How does an antibody grip a surface where charged and polar side chains lie next to leucine, proline and tyrosine? The site considered here, on a carboxypeptidase regulatory-like domain-containing protein from a Vulcanimicrobiota bacterium, spreads that mixture over strands and loops. Its arginines sharpen the problem, since each offers both a positive charge to pair with and a hydrocarbon stem to pack against.

Target sequence: MKLWGLAILLLLGSLGANGGCSDPTHIGVQDYGSVTGRVIDAKTNRPINTATVSVGTTVTATTDTLGAFTLGNVPAGDQPVTVSAAGYVTQTVEAKVSKGQTTQMDYIKLTPSS

Starting antibody Fv, heavy and light variable domains: VH: QVQLQESGPGLVKPSETLSLTCTVSGGSISGRGYFWGWIRQPPGKGLEWIGSIDQYRLPEYNPSLKSRVTISVDTSKNQFSLKMNSMTAADTAVYYCARQRILSDSSTGGLLYSYFDYWGQGTLVTVSS VL: QSALTQPPSVSGAPGQRVAISCTGSSANIGGGYPVHWYQQLPRTAPKLLIYGNSNRPSGVPDRFSGSQSGTSASLVITGLQPEDEADYFCQSNYNTPFESVFGTGTKVTVL

Computed backbone of the complex, before any changes:
């Protein structure tokens, strides 16, 4: 795919060659849902404030003072949810995300890193 | 002063779904520091916590009931609701809604805890053919 | 999750003292979660009586007091009155601050 002036023309789409991979109208094909849950300390069961919860590099949220988070726009399917916080071992937990639904995860328990 | 009122059917057939609503007045269901809970009491027996929901619509459920319970909030009506699937005679009980305060203080070393400071009057739900 | 254990009943004459125990485990009271107490008068909803182990809400007489030690808690009623005849329930959290557990309940009879 190329670019500036030609990108305007290529809004139409061929890179053919290279397969219909550049079709700008495919956006509606990926299904999305939401994920919610709580992050707690595995030893104390206290909520972890300001933990980072992510799927890939672009879907992210932080936990509140009760350890709660909501991730929107998560691709459907089995998705790895990564949770990190200062002073804790990062954990990845699978979520099964269904189109247009909110999946509530079991508690995500983080172990203190020392 | 916050008041809570349960509403819904008093009779449910076996295997059907119970649906109850709690209307909150004298305060907002969206306030910080509160959860909104459902508790039941079989006739002549003790209290059992069913589940609660916070202002972010994130429910917490008694693990023994979780597979058949859904709690939800309608902020436009200042209400929260209970649905319980697959009702049996053992589910016959008075159902209460209650406001649940969640907090911490120095006496707990910052550990959060919760209790139920205001209760509805309760509604009897009988499961019978 | 097991209920907190309370005696099924206690009784006393007017003016006397009664105590109600509430026994849990390391998953609840022993984990540092405070105990709360509710009074349920006949045919009424429970009413908060004690919170945070020992605090009385406004309007609760000072003849009601609570304490906690180890995995157990106690509600004490001094100067027992006929209107104190009711069921009493303790409550705490279980494992996390988001899960609640009630006691088995104690009937107080005024002789």
């Amino acid at each position: 795919m190329k670019l500036w002036g030609l990108a305007i023309l290529l809004l139409l789409g061929s890179l053919g060659a290279n397969g219909g991979c550049s079709d700008p109208t495919h956006i509606g094909v990926q299904d999305y849902g939401s994920v919610t849950g709580r992050v707690i300390d595995a030893k104390t069961n206290r909520p972890i404030n300001t933990a980072t919860v992510s799927v890939g590099t672009t879907v992210t949220a932080t936990t509140d003072t009760l350890g709660a988070f909501t991730l929107g726009n998560v691709p459907a399917g089995d998705q790895p949810v990564t949770v990190s916080a200062a002073g804790y071992v990062t954990q990845t937990v699978e979520a099964k995300v269904s189109k247009g639904q909110t999946t509530q995860m079991d508690y995500i328990k983080l172990t203190p890193s020392s | 002063q916050v008041q809570l009122q349960e509403s819904g059917p008093g009779l449910v057939k076996p295997s059907e779904t119970l649906s109850l609503t709690c209307t909150v007045s004298g305060g907002s269901i969206s306030g910080r520091g509160y959860f909104w809970g459902w508790i039941r009491q079989p006739p002549g027996k003790g209290l059992e916590w069913i589940g609660s929901i916070d202002q972010y619509r994130l429910p917490e459920y008694n693990p023994s009931l979780k597979s058949r319970v859904t709690i939800s909030v309608d902020t436009s009506k200042n209400q929260f609701s209970l649905k319980m699937n697959s009702m049996t005679a053992a589910d016959t009980a008075v159902y209460y809604c209650a406001r649940q305060r969640i907090l911490s203080d120095s006496s707990t070393g910052g550990l959060l805890y919760s209790y139920f400071d205001y209760w509805g009057q309760g509604t009897l739900v009988t499961v019978s053919s | 999750q097991s209920a907190l254990t309370q005696p099924p009943s206690v009784s006393g004459a007017p003016g006397q003292r009664v105590a109600i125990s509430c026994t849990g485990s390391s998953a609840n009271i022993g984990g540092g979660y405070p105990v709360h107490w509710y009074q349920q008068l006949p045919r009424t909803a429970p009413k908060l009586l004690i919170y945070g182990n020992s605090n009385r809400p406004s309007g609760v007489p000072d003849r009601f007091s609570g304490s906690q030690s180890g995995t157990s808690a106690s509600l004490v009623i001094t100067g027992l009155q006929p209107e104190d005849e009711a069921d009493y329930f303790c409550q705490s959290n279980y494992n996390t601050p988001f899960e609640s557990v009630f006691g088995t309940g104690t009937k107080v009879t005024v002789l």

Numbering runs sequentially along each chain. All structures are modelled, and every binding outcome is a prediction drawn from them, not a measurement. Each mutant is compared with the parent sequence, meaning the best design up to that point.

At the outset, heavy-chain D54 and E60 form salt bridges with target R38, while heavy-chain L58 lies across the neighbouring strands. The heavy-chain CDR-H3 loop reaches target R46 and P47, and light-chain F98 sits among target R38, P47, L66 and Y107.

Heavy-chain L111I, in CDR-H3, is predicted to strengthen binding. Leucine and isoleucine both rest against target R46, so the contacts alone do not explain the gain. Moving the branch closer to the backbone may give a better fit along the arginine. I111 enters the parent sequence.

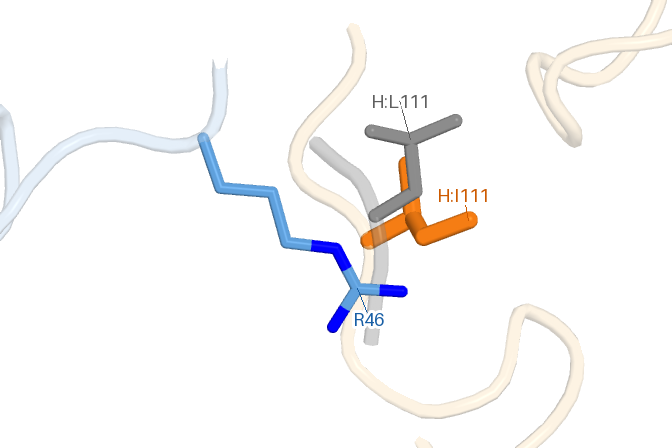
Heavy-chain L111I beside target R46, with the old side chain in gray, the new one in orange and target residues in blue. Each close-up shows one of several predicted models, with close polar atoms joined by dashes; the text counts only contacts that most of the models share.

When heavy-chain I111R is applied, binding should weaken. The new arginine still packs against target R46, but it also brings a positive charge close to another. Repulsion is the likely cost, and the parent sequence keeps I111.

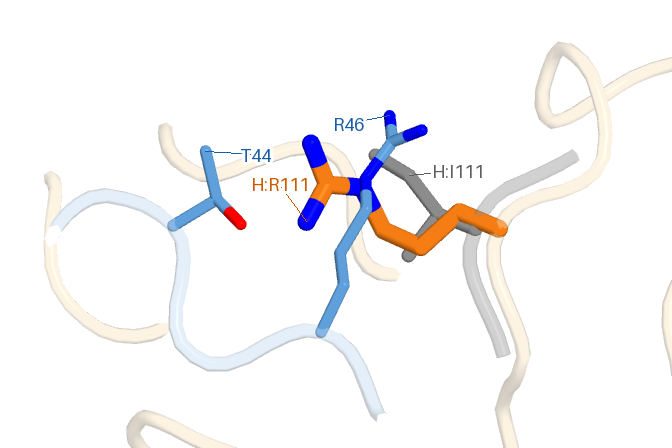
Heavy-chain I111R with target T44 and R46.

Heavy-chain L58F with I111L is worth a look, because the pair leaves predicted binding about where it is. In CDR-H2, F58 keeps the leucine's contacts with target T36, R38 and Q104 and trades G37 for A68. The restored L111 still meets target R46, while heavy-chain F35 loses touch with target R38. The ring seems to be accommodated, but its own effect cannot be separated from the reversion at 111. Neither replacement is kept.

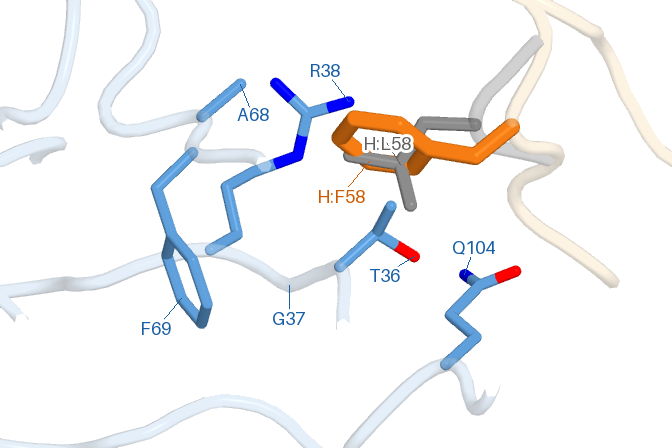
Heavy-chain L58F with target T36, G37, R38, A68, F69 and Q104.

For heavy-chain P59S, in CDR-H2, predicted binding improves on the parent sequence. Proline packs against target Q104 and hydrogen-bonds to it through the backbone. Serine keeps the backbone bond and exchanges the packing for a further hydrogen bond, which plausibly suits a glutamine amide. The gain comes even though heavy-chain framework residue K66 loses its salt bridge to target D106. S59 is carried forward.

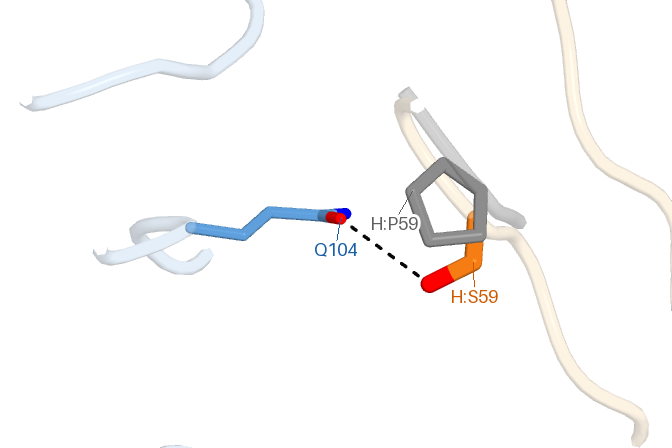
Heavy-chain P59S with target Q104.

Heavy-chain L58F together with I111T weakens predicted binding sharply. F58 covers much the same strand surface as leucine but misses target A68, and T111 hydrogen-bonds to target R46 where isoleucine packs against it. Elsewhere, heavy-chain F35 comes away from target L66, and light-chain F98 from target Y107. Since F58 is tolerated in the earlier pair, suspicion falls on the smaller, more polar threonine, although this mutant does not isolate it. Both replacements are dropped.

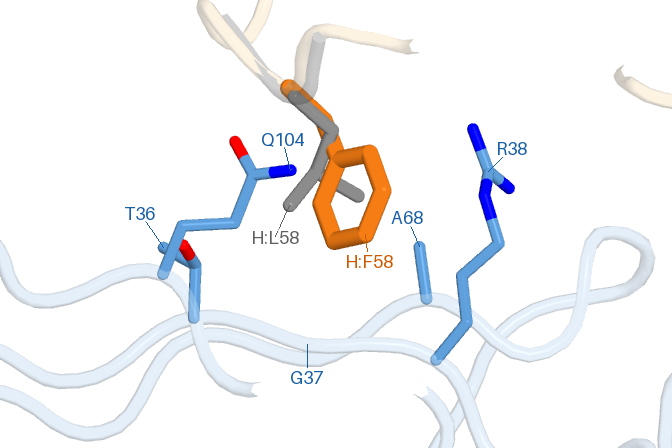
Heavy-chain L58F with target T36, G37, R38, A68 and Q104.

With heavy-chain R32T applied, binding should stay about the same. Neither side chain at this CDR-H1 position makes a lasting contact with the target, so removing the charge and length of arginine apparently costs little. The parent sequence retains R32.

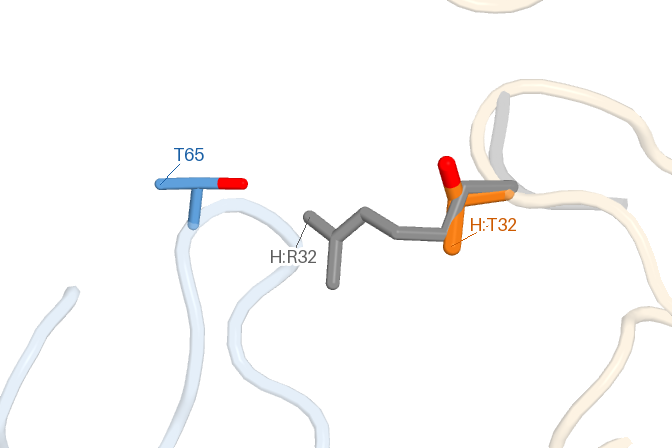
Heavy-chain R32T with target T65.

Heavy-chain E60W is worth a look, because it severely impairs predicted binding. This CDR-H2 glutamate forms a salt bridge with target R38 and both hydrogen-bonds to and packs against target Y107. Tryptophan only leans on R38. The heavy-chain K66 salt bridge to target D106 returns, and light-chain E99 gains a hydrogen bond to target Y107, but these do not make up the loss. The bulky indole may fit poorly between the target's arginine and tyrosine, and it is not kept.

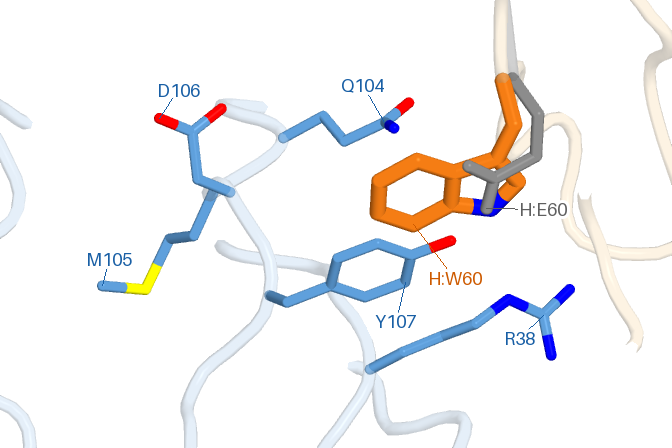
Heavy-chain E60W with target R38, Q104, M105, D106 and Y107.

For heavy-chain E60Y, predicted binding is essentially unchanged from the parent sequence. Tyrosine hydrogen-bonds to target R38 and packs against both R38 and Y107, and light-chain E99 again bonds to target Y107. On the other side of the balance, heavy-chain F35 loses target L66, and heavy-chain L58 loses target R38 and A68. The salt bridge at 60 therefore looks replaceable, and tryptophan's problem is unlikely to be the missing charge alone. E60 stays in the parent sequence.

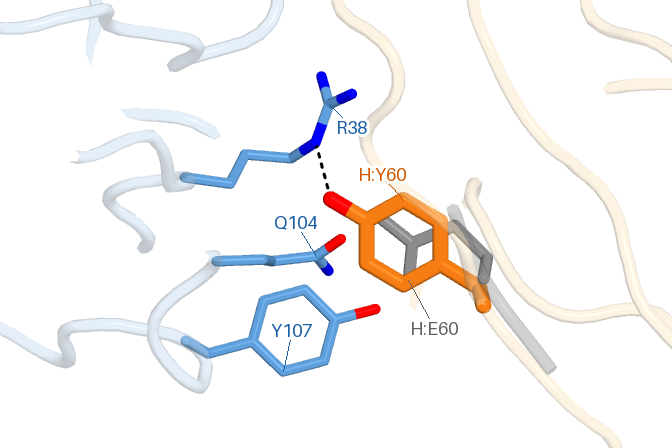
Heavy-chain E60Y with target R38, Q104 and Y107.

Heavy-chain R32I with F35L, both in CDR-H1, is predicted to weaken binding. Position 32 remains out of steady contact. F35 packs against target L66, whereas the smaller L35 gives that up and only grazes target R38. Lost hydrophobic packing is the likelier cause, given that threonine at 32 makes little difference, but isoleucine there is not tested alone. Neither replacement is adopted.

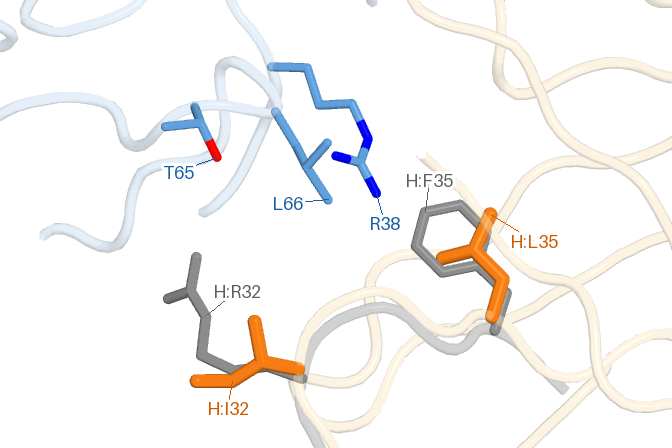
Heavy-chain F35L and R32I with target R38, T65 and L66.

When light-chain P97A is applied, binding should hold roughly steady. This CDR-L3 proline only brushes target N45 and P47, and alanine makes no persistent contact. Neither that light touch nor the ring's restraint on the backbone seems to matter much here. The parent sequence keeps P97.

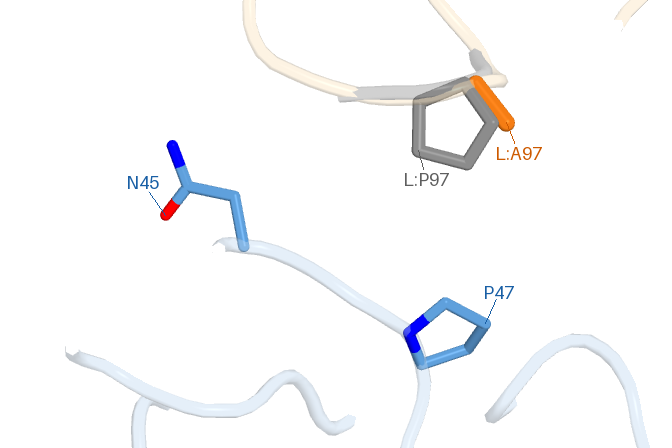
Light-chain P97A with target N45 and P47.

Heavy-chain Y56R with E60S is worth a look, because the pair improves predicted binding. In CDR-H2, Y56 hydrogen-bonds to target D64 and packs against D64 and A68. Arginine forms a salt bridge with that aspartate and keeps the A68 contact. S60 gives up the salt bridge to target R38 and scarcely reaches target Y107, while light-chain E99 now both hydrogen-bonds to Y107 and packs against it. The new charge pair could help, as could the room a small serine leaves around the tyrosine, but this mutant cannot divide the credit. Both replacements join the parent sequence.

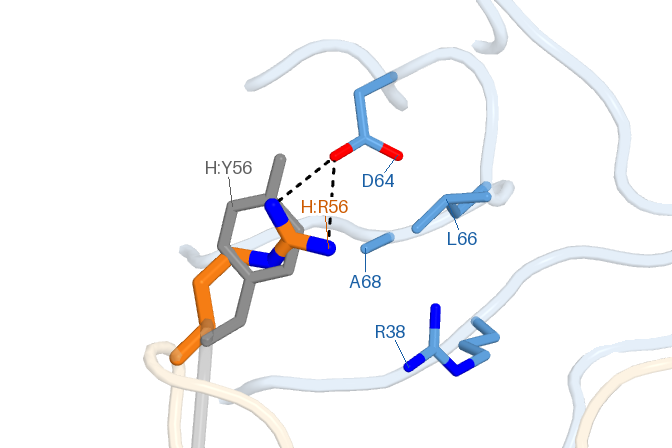
Heavy-chain Y56R with target R38, D64, L66 and A68.

For light-chain E99G, in CDR-L3, predicted binding falls far below that of the parent sequence. Glycine has no side chain to supply the hydrogen bond or the packing against target Y107, and heavy-chain I102 also loses its contact with target L66. The glutamate appears to have become an important support, although glycine's flexibility could add to the damage. E99 is retained.

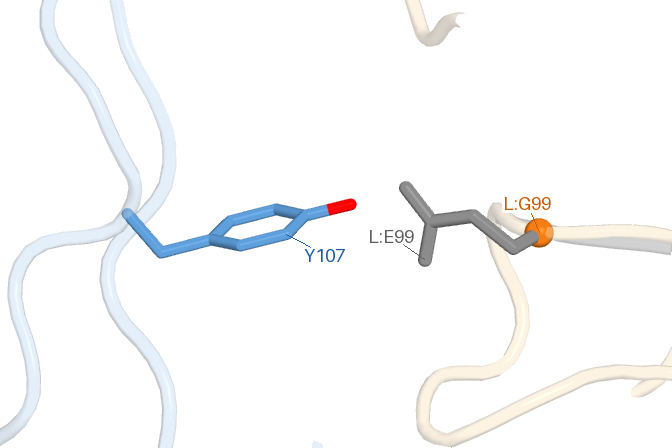
Light-chain E99G with target Y107.

Heavy-chain S59H leaves predicted binding much as it is. Histidine keeps the backbone bond and the additional hydrogen bond to target Q104, and it packs against the glutamine as well. The extra packing brings no evident benefit, which suggests that hydrogen bonding matters more than size at this position. S59 remains in the parent sequence.

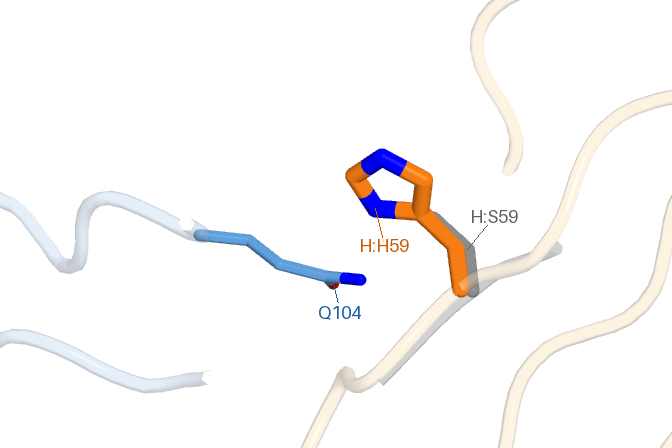
Heavy-chain S59H with target Q104.

With light-chain E99P applied, binding should weaken greatly. Modelling does not settle on a reliable arrangement of the complex, so the new contacts cannot be read. Proline cannot reproduce the glutamate's side-chain hydrogen bond to target Y107 and may also distort the loop, but both explanations are inferences. The replacement is discarded.

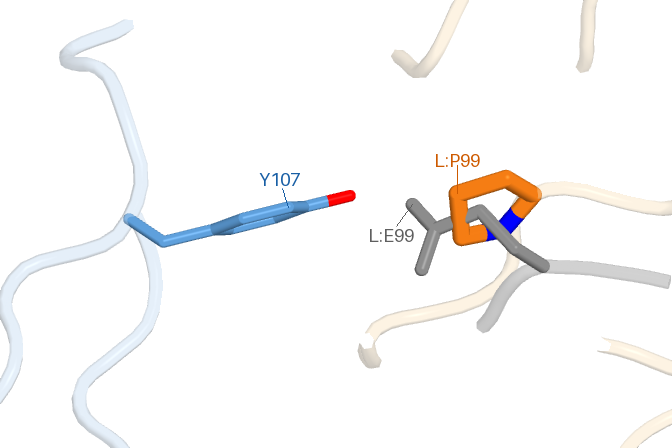
Light-chain E99P with target Y107.

Heavy-chain R56V is worth a look, because it hardly moves predicted binding. Valine loses the salt bridge to target D64 and the packing on target A68, and finds no steady contact in their place. The salt bridge thus seems to contribute little overall, perhaps because pairing the charges barely repays the cost of taking them out of water. The earlier gain from Y56R with E60S may then owe more to S60, or to the removal of Y56. The parent sequence keeps R56.

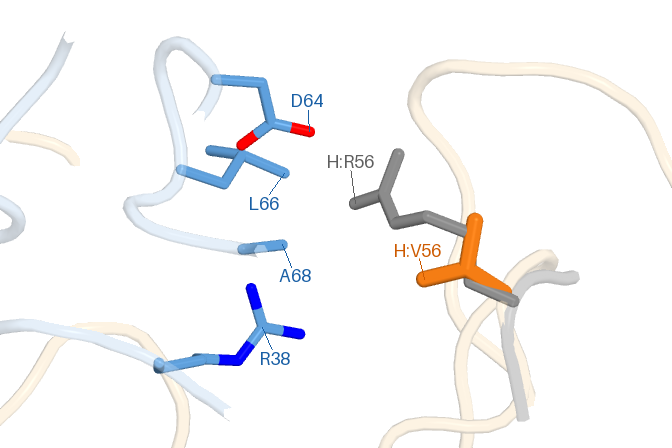
Heavy-chain R56V with target R38, D64, L66 and A68.

For light-chain E99A, predicted binding deteriorates sharply relative to the parent sequence. Like glycine, alanine loses the hydrogen bond and the packing against target Y107. Because alanine has neither glycine's flexibility nor proline's constraint, the missing glutamate side chain is the simplest explanation for all three results at this position. E99 stays.

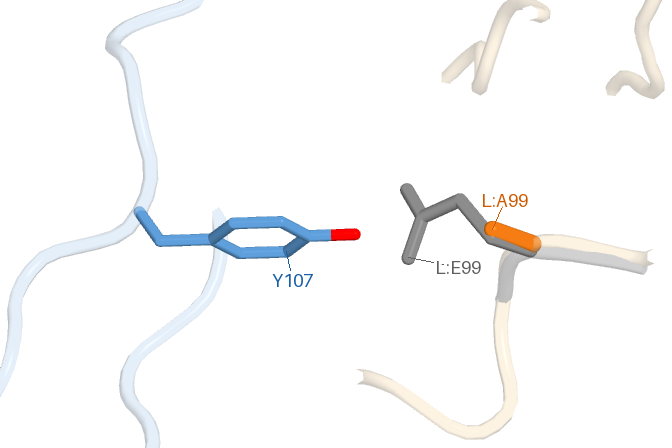
Light-chain E99A with target Y107.

The best design carries heavy-chain Y56R, P59S, E60S and L111I, with the light chain unchanged. It is predicted to bind far better than the starting antibody, and its interface is modelled with confidence.

Final sequence: VH: QVQLQESGPGLVKPSETLSLTCTVSGGSISGRGYFWGWIRQPPGKGLEWIGSIDQRRLSSYNPSLKSRVTISVDTSKNQFSLKMNSMTAADTAVYYCARQRILSDSSTGGILYSYFDYWGQGTLVTVSS VL: QSALTQPPSVSGAPGQRVAISCTGSSANIGGGYPVHWYQQLPRTAPKLLIYGNSNRPSGVPDRFSGSQSGTSASLVITGLQPEDEADYFCQSNYNTPFESVFGTGTKVTVL

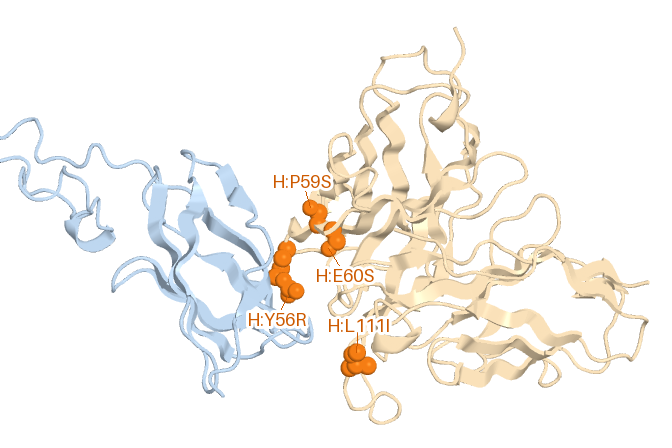
The whole final complex, with the target in pale blue, the binder in pale orange and the side chains that differ from the start as orange spheres.

For this target, the predictions favor nonpolar packing around R46, P47 and L66, combined with hydrogen bonds to Q104 and Y107. Target R46 is best served by isoleucine at heavy-chain 111, and target L66 probably by the ring of heavy-chain F35. Target Q104 suits a hydrogen-bonding side chain at heavy-chain 59, either serine or histidine. With serine at heavy-chain 60, target Y107 calls for glutamate at light-chain 99, the position most consistently sensitive to replacement.

The rest of the modelled interface rests on heavy-chain D54 pairing with target R38, heavy-chain L58 covering the strands, heavy-chain I102 and L112 meeting target L66, and light-chain N95, T96 and F98 reaching from target N45 to Y107. None of these is varied alone, so their individual worth is unknown. Heavy-chain 32 and 56 and light-chain 97 tolerate the smaller residues tried singly.

The predictions argue against a positive charge facing target R46, tryptophan at heavy-chain 60, and glycine, alanine or proline at light-chain 99. Less firmly, they disfavor threonine at heavy-chain 111 and leucine at heavy-chain 35. They also give little reason to protect every salt bridge, since those from heavy-chain 56, 60 and 66 can each be lost in a mutant that is expected to bind about as well or better.